The target is a glutathione S-transferase family protein from Dasania.

Target sequence: MAKICLYHYPGACSQVTMVALEIIGLEYDDCVIDIFSGAQKSPEYLKVNPRAKVPALLVNEDLLTENSAMIMYLHSIYPGAKLLPVINSELERARINADLQWCSGTVHPAVRMLRAPQRFSLSEPSGVYNKGVEYVRLILAELNMRLVANSWWYGDVYSMVDVYLHWCYGMALEAGFSLADYPAILRHAERVKLLPGYQRALAREQQAASKAGLELVD

Starting minibinder: MKFRIKWIRYTYFGDLLIAYFEVIDAKGRKYRRFITFPRKDAKNADKKVREQAKEFLLFRRLL

Predicted structure:
């Protein structure tokens, strides 16, 4: 059995991979990296992940980064957990990967423009913020339309695409973007919150925060 | 819905206003958060922080 360690910060995007691990029911270690104190840039953590980010997933001694890559990896090793739809062809694999890459390469960065525009521009970060509002509005309008017709991204059965999207639009809300115009997204959020794997991940994050001496974190 | 904001600290970064704050929910749990908005929107910053704290707690079912 591979030894699994997830480096994470409660409430950060590392939550997405933690939900995947909880859906699988894997035994794993979790290591909190306090990104508010800058611990992700410490010499100790840079030996683990030189990109100075969470999540980082150690499989024995091998580092894997990026939520989308972790999800694809975990699905291929644990297909019975149904993190993603059953893949019956290479075109289906590519289409599912495209949806995960949309989460990681389009949706997540647009939300980051709202949350931390100063990471993109020193001189005019409000321009980045305003562009983020434009992108997020378009993305959420598309998502809301899809969720009018479907309970989940792929139809009647949830996947990790739903979990990643939920984290993204939740972070947009927390960054000041109202979800009031997107009622199907709000209903989707209620469905995600009922998933037992999601609930276990939240409980695990709370335990990790308490053990690390952190105040209740977001 | 009952919550309170224990403190707010404002900081500027270029043409942004960044509000750091601590929310205490009805069960006494503490959440340290920040939100960012254009500096031109600063006149209503306290109100915006309160509104976002409420939306945060509602979204997470912490009320």
């Amino acid at each position: 059995m591979a030894k699994i360690c997830l480096y994470h910060y409660p409430g950060a995007c590392s939550q997405v991979t933690m939900v995947a691990l909880e859906i699988i029911g894997l035994e794993y270690d979790d290591c909190v990296i306090d990104i508010f104190s800058g611990a992700q840039k410490s010499p100790e953590y840079l030996k683990v992940n030189p990109r100075a980010k969470v999540p980082a997933l150690l499989v024995n001694e091998d580092l894997l980064t990026e939520n989308s890559a972790m999800i694809m990896y975990l699905h291929s090793i644990y297909p019975g957990a149904k993190l993603l739809p059953v893949i019956n062809s290479e075109l289906e694999r590519a289409r599912i990967n495209a949806d995960l890459q949309w989460c990681s390469g389009t949706v997540h960065p647009a939300v980051r423009m709202l949350r931390a525009p100063q990471r993109f521009s020193l001189s005019e970060p409000s321009g980045v913020y305003n562009k983020g509002v434009e992108y997020v509005r378009l993305i959420l309008a598309e998502l809301n339309m899809r969720l009018v017709a479907n309970s989940w991204w792929y139809g009647d059965v949830y996947s990790m695409v739903d979990v990643y999207l939920h984290w993204c639009y939740g972070m947009a809300l927390e960054a000041g973007f109202s979800l009031a115009d997107y009622p199907a997204i709000l209903r989707h959020a209620e469905r995600v919150k009922l998933l037992p794997g999601y609930q276990r991940a939240l409980a695990r994050e709370q335990q990790a925060a308490s053990k690390a001496g952190l105040e209740l974190v977001d | 819905m009952k919550f309170r904001i224990k403190w707010i600290r404002y900081t500027y970064f270029g043409d942004l206003l960044i509000a750091y704050f601590e929310v205490i929910d009805a069960k006494g749990r503490k959440y340290r958060r920040f939100i960012t908005f254009p500096r031109k929107d600063a006149k209503n910053a306290d109100k915006k922080v309160r509104e976002q704290a409420k939306e945060f707690l509602l979204f997470r079912r912490l009320l």

Nothing was measured in a lab: the structures and all effects on binding are computed predictions.

## Mutant 1: R32K+F34W

On the binder's third strand, R32 formed a salt bridge with target E215, while F34 lay against target R115 and hydrogen-bonded to it through the backbone. The double substitution was predicted to boost binding and became the baseline. W34 stayed against R115, and K32 only grazed the target's C-terminal tail, which hardly explained the gain. Later models of this design showed K32 paired with E215 and the larger ring reaching target F36.

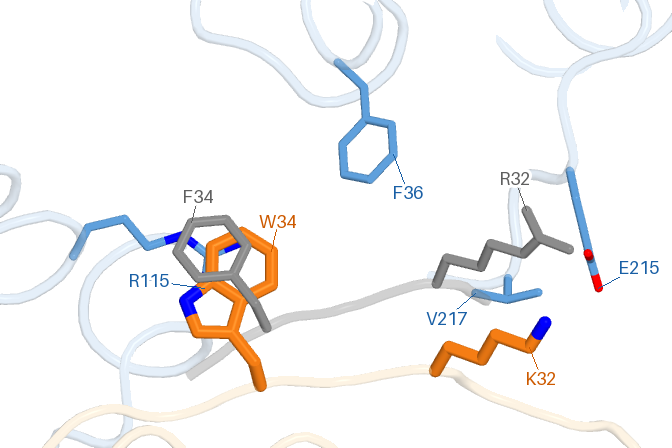
R32K+F34W near target F36, R115, E215 and V217, with old side chains gray, new ones orange and target residues blue. The close-ups each come from a single predicted structure, whose polar contacts are dashed; the text follows the consensus of the predictions, so the two can differ.

## Mutant 2: G14A

G14, in a binder loop, had no lasting contact with the target. Alanine was expected to enhance affinity and was kept. It rested against target S123 and P125, probably adding buried surface and perhaps stiffening the loop.

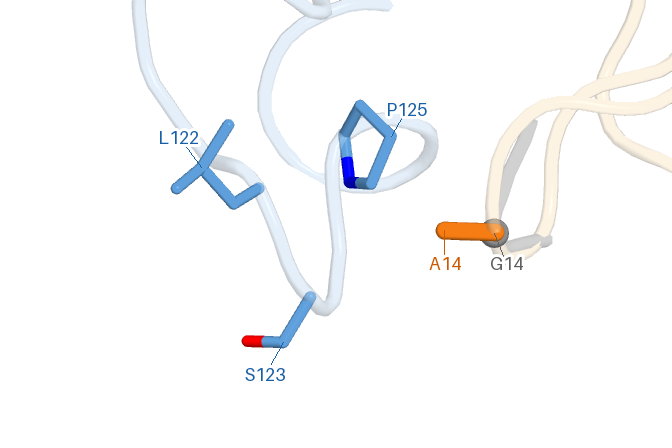
G14A beside target L122, S123 and P125.

## Mutant 3: D15N

The neighboring binder residue, D15, touched target E124 and hydrogen-bonded to the side chain and backbone of target S126. Its amide counterpart was predicted to diminish binding. N15 still made hydrogen bonds there, but binder A14 lost target S123. The carboxylate may have been a better acceptor for S126, seating the loop more snugly.

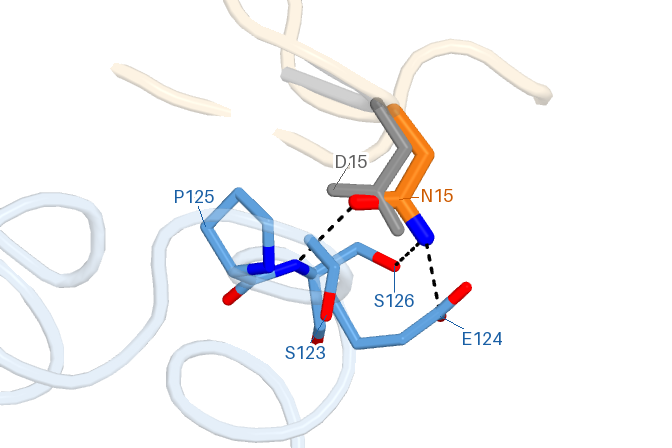
D15N with target S123, E124, P125 and S126.

## Mutant 4: F13L+K32A

F13, on the binder's first strand, covered target Q118, L122 and P125, and K32 paired with target E215. Predicted binding was essentially unchanged, so the baseline stood. L13 retained only Q118, and A32 made no stable contact. Apparently neither the ring nor the salt bridge was essential.

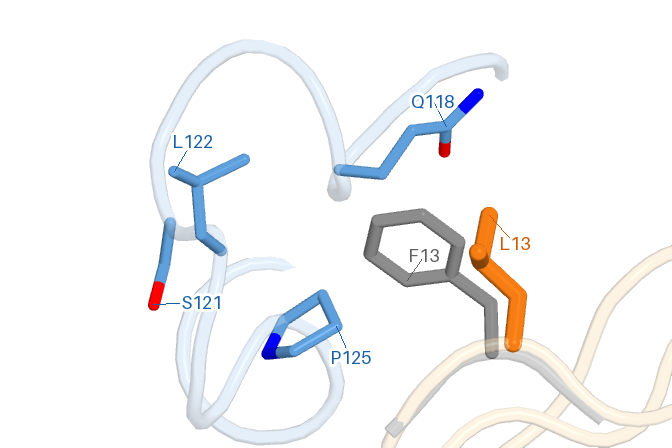
F13L facing target Q118, S121, L122 and P125.

## Mutant 5: F13Y+E55Q

Here F13 gained a hydroxyl at that same patch, and E55 in the binder's helix lost its charge. E55 had leaned on target L173 and hydrogen-bonded to target S178 and the backbone of L179 and A180. Together, the substitutions were expected to reduce affinity. Y13 lost target L122, and Q55 gave up the hydrogen bonds. Carboxylates suit backbone NH groups, making E55Q the likelier cause, though it was not isolated.

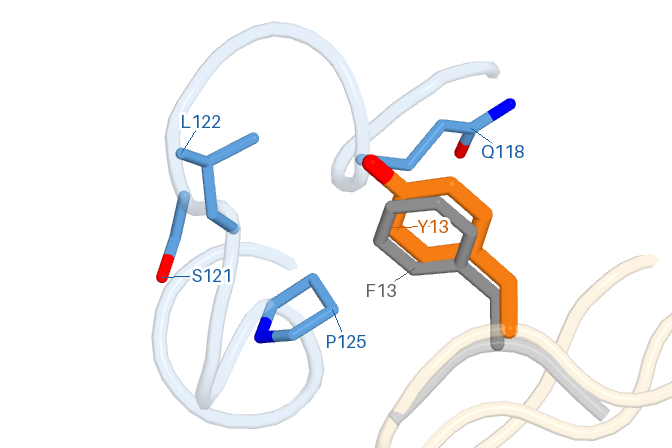
F13Y next to target Q118, S121, L122 and P125.

## Mutant 6: F59N

The binder's helix placed F59 in a largely hydrophobic pocket formed by target Y169, G170, L173, L179, L186 and A189. Asparagine was predicted to diminish binding sharply. It merely brushed L173 and L186, and binder R60 and R61 lost salt bridges to target E174 and E190. A small polar side chain presumably left the pocket unfilled.

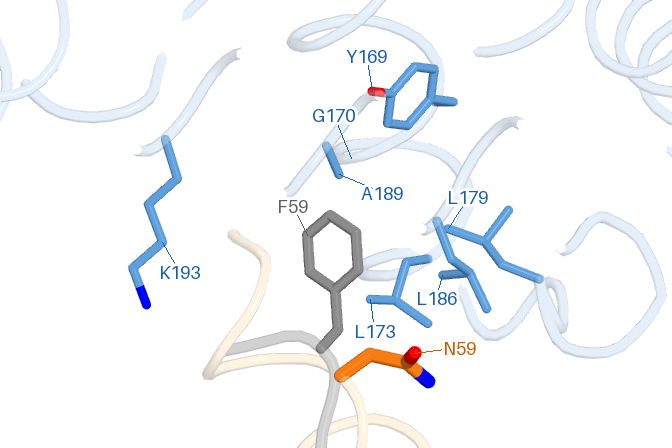
F59N among target Y169, L173, L179, L186 and A189.

## Mutant 7: F13T+I35Y

Binder F13 sat on target Q118, L122 and P125, and third-strand I35 on target A175 and G176. Replacing both was expected to reduce affinity greatly. T13 scarcely reached P125, whereas Y35 kept the old contacts and added target E174. Threonine may have been too small and polar, although the bulky tyrosine could also have been responsible.

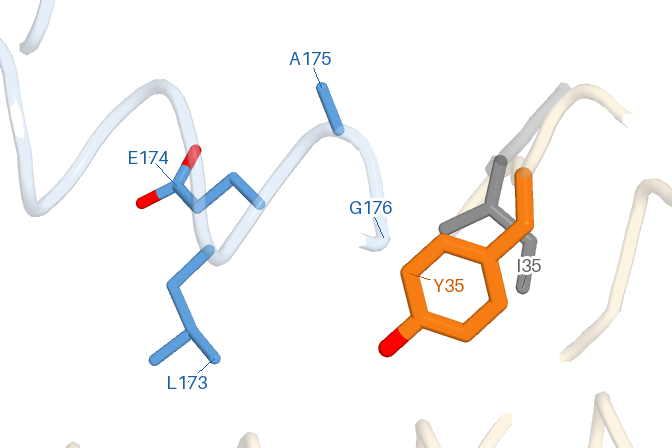
I35Y alongside target L173, E174, A175 and G176.

## Mutant 8: A14V+R33A

Binder A14 touched target S123 and P125, while third-strand R33 lay along target E174 and hydrogen-bonded to its backbone. This mutant was predicted to diminish binding. V14 held only P125, and A33 lost touch with the target. Branching in the loop, the missing arginine or both could account for that.

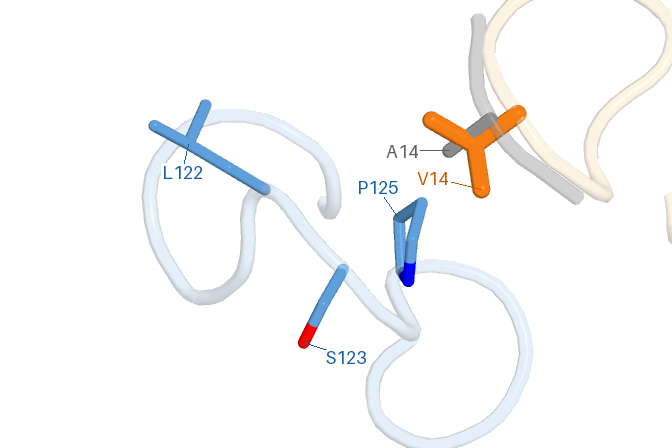
A14V near target L122, S123 and P125.

## Mutant 9: K32L+W34F

In the baseline, K32 formed a salt bridge with target E215, and W34 contacted target F36 and R115. Expected affinity stayed about level, and neither substitution was kept. Both new residues met target V217, F34 retained R115, and L32 made a backbone hydrogen bond with target D218. These contacts may have offset the losses.

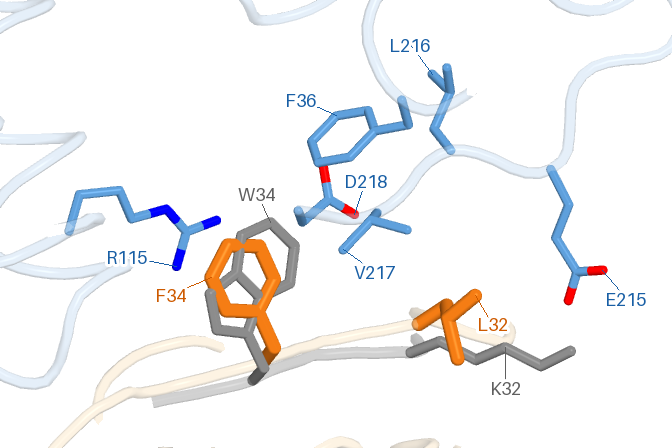
K32L+W34F with target F36, R115, E215, V217 and D218.

## Mutant 10: Y31K+E55R

Y31, on the binder's third strand, only skimmed target V217, while E55 bonded to the target's S178 to A180 loop. Making both basic was expected to reduce affinity. K31 reached target D218, but R55 kept only target L173. Arginine donates hydrogen bonds, so it probably could not replace glutamate as an acceptor.

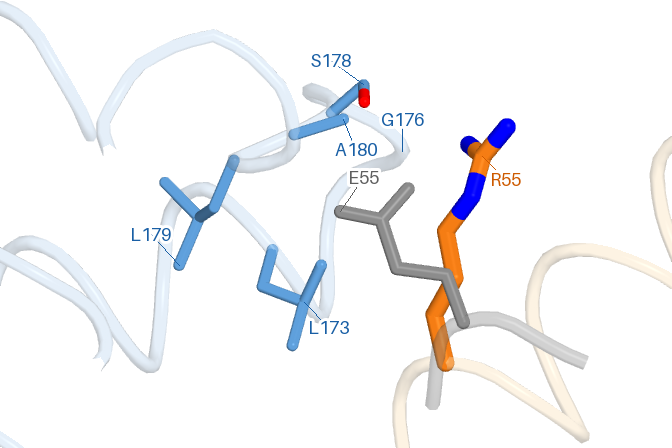
E55R beside target L173, S178, L179 and A180.

## Mutant 11: Q52N

From the binder's helix, Q52 hydrogen-bonded to the backbone of target L173 and touched target G176. Shortening it was predicted to boost binding, giving a new baseline. N52 kept the hydrogen bond and lost G176, so the contacts offered no clear explanation. A shorter side chain may cost less entropy to fix in place.

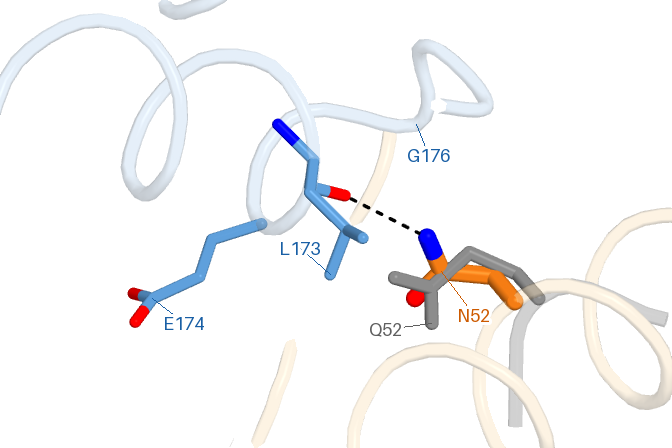
Q52N by target L173, E174 and G176.

## Mutant 12: D15G+F59W

Binder D15 bonded to target S126, and F59 filled the pocket, its backbone hydrogen-bonded to target K193. The pair of substitutions was predicted to diminish binding severely. G15 lost the S126 bonds, while W59 stayed in the pocket and reached target H166 but lost K193. A looser loop or an oversized ring could each have contributed.

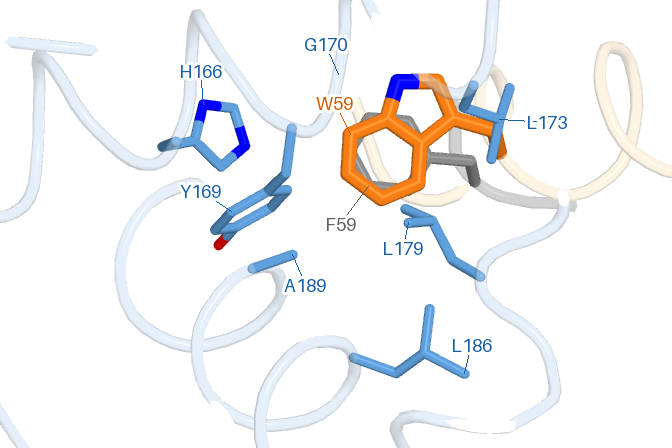
F59W amid target H166, Y169, L173, L179 and A189.

## Mutant 13: T36N+F56W

T36, on the binder's third strand, rested on target P117, and F56 in its helix on target E174. This combination was expected to enhance affinity and was carried forward. N36 kept P117, added target Y129 and hydrogen-bonded to the backbone of target L114 and R115, while W56 still touched E174. The amide's new bonds were a plausible cause, but neither substitution was tried alone.

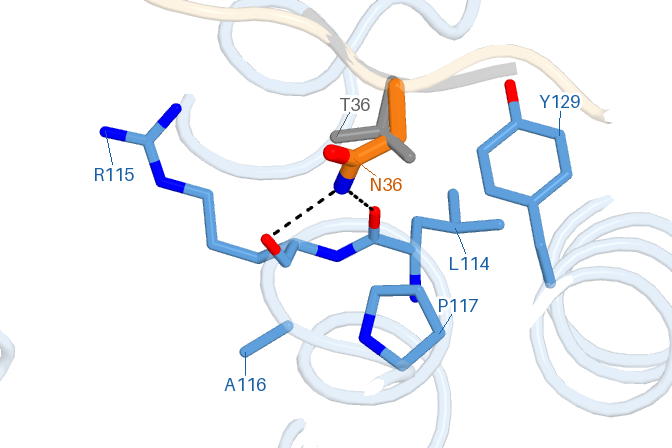
T36N with target L114, R115, P117 and Y129.

## Mutant 14: E55D+L62F

Binder E55 still held the target's S178 loop, whereas L62, near the binder's C-terminus, had no persistent contact. The changes were predicted to diminish binding. F62 likewise found no partner, and D55 lost the hydrogen bonds despite keeping the charge, suggesting that glutamate's reach mattered too.

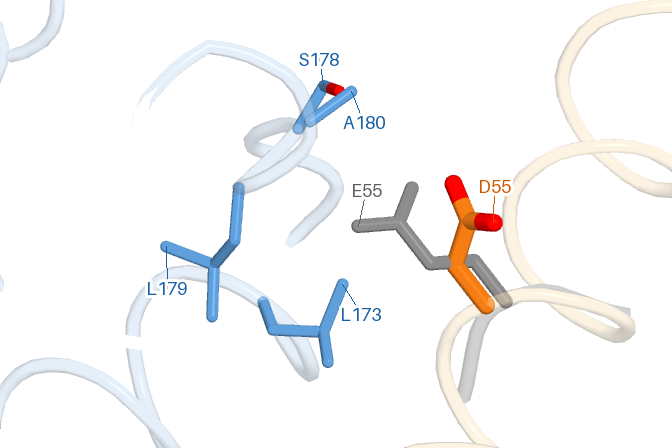
E55D facing target L173, S178, L179 and A180.

## Mutant 15: P38K

P38, on the binder's third strand, lay against target Y129. Lysine left predicted binding much the same and was not adopted. It touched and hydrogen-bonded to target N130 instead, seemingly an even trade.

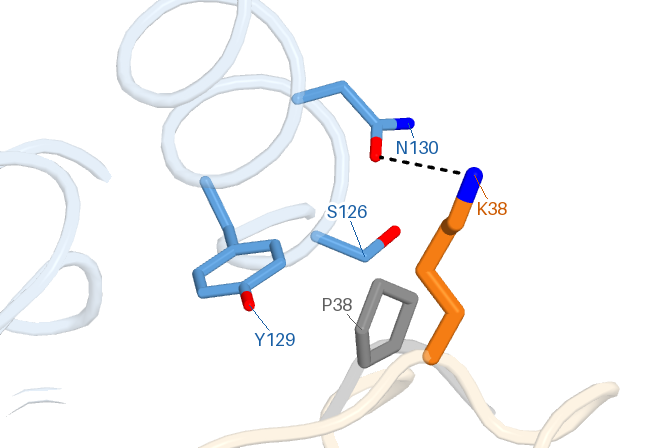
P38K near target S126, Y129 and N130.

## What this target wants

The best design carried G14A+R32K+F34W+T36N+Q52N+F56W, which together were predicted to boost binding greatly over the start, with a confidently modelled interface.

Final sequence: MKFRIKWIRYTYFADLLIAYFEVIDAKGRKYKRWINFPRKDAKNADKKVRENAKEWLLFRRLL

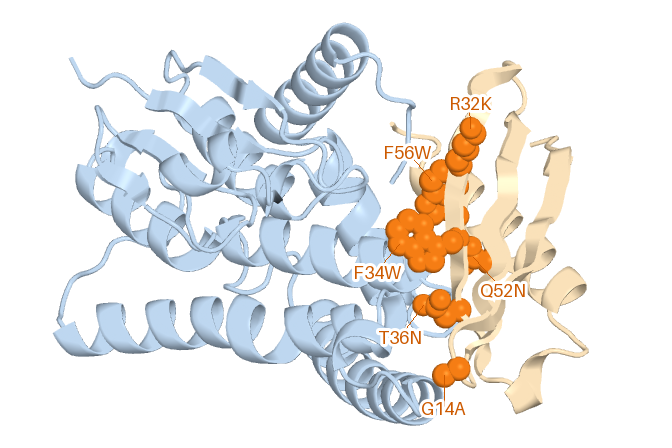
The final complex, with the target pale blue, the binder pale orange and side chains that differ from the start as orange spheres.

On the binder's helix, the predictions favored phenylalanine at 59 for the pocket around target L173, glutamate at 55 for the backbone of the target's S178 loop, and asparagine at 52. Against target S123 to S126, they favored a small alanine at 14 and aspartate at 15, beside a hydrophobic residue at 13. Along the third strand, the preferred design reached the target's backbone with R33 and N36, the latter introduced together with W56.

Binder positions 32, 34 and 38 appeared more tolerant. The predictions argued against a small polar residue at 59 or an amide at 15. Less directly, since the evidence came from double mutants, they also argued against shortening E55, neutralizing it or reversing its charge.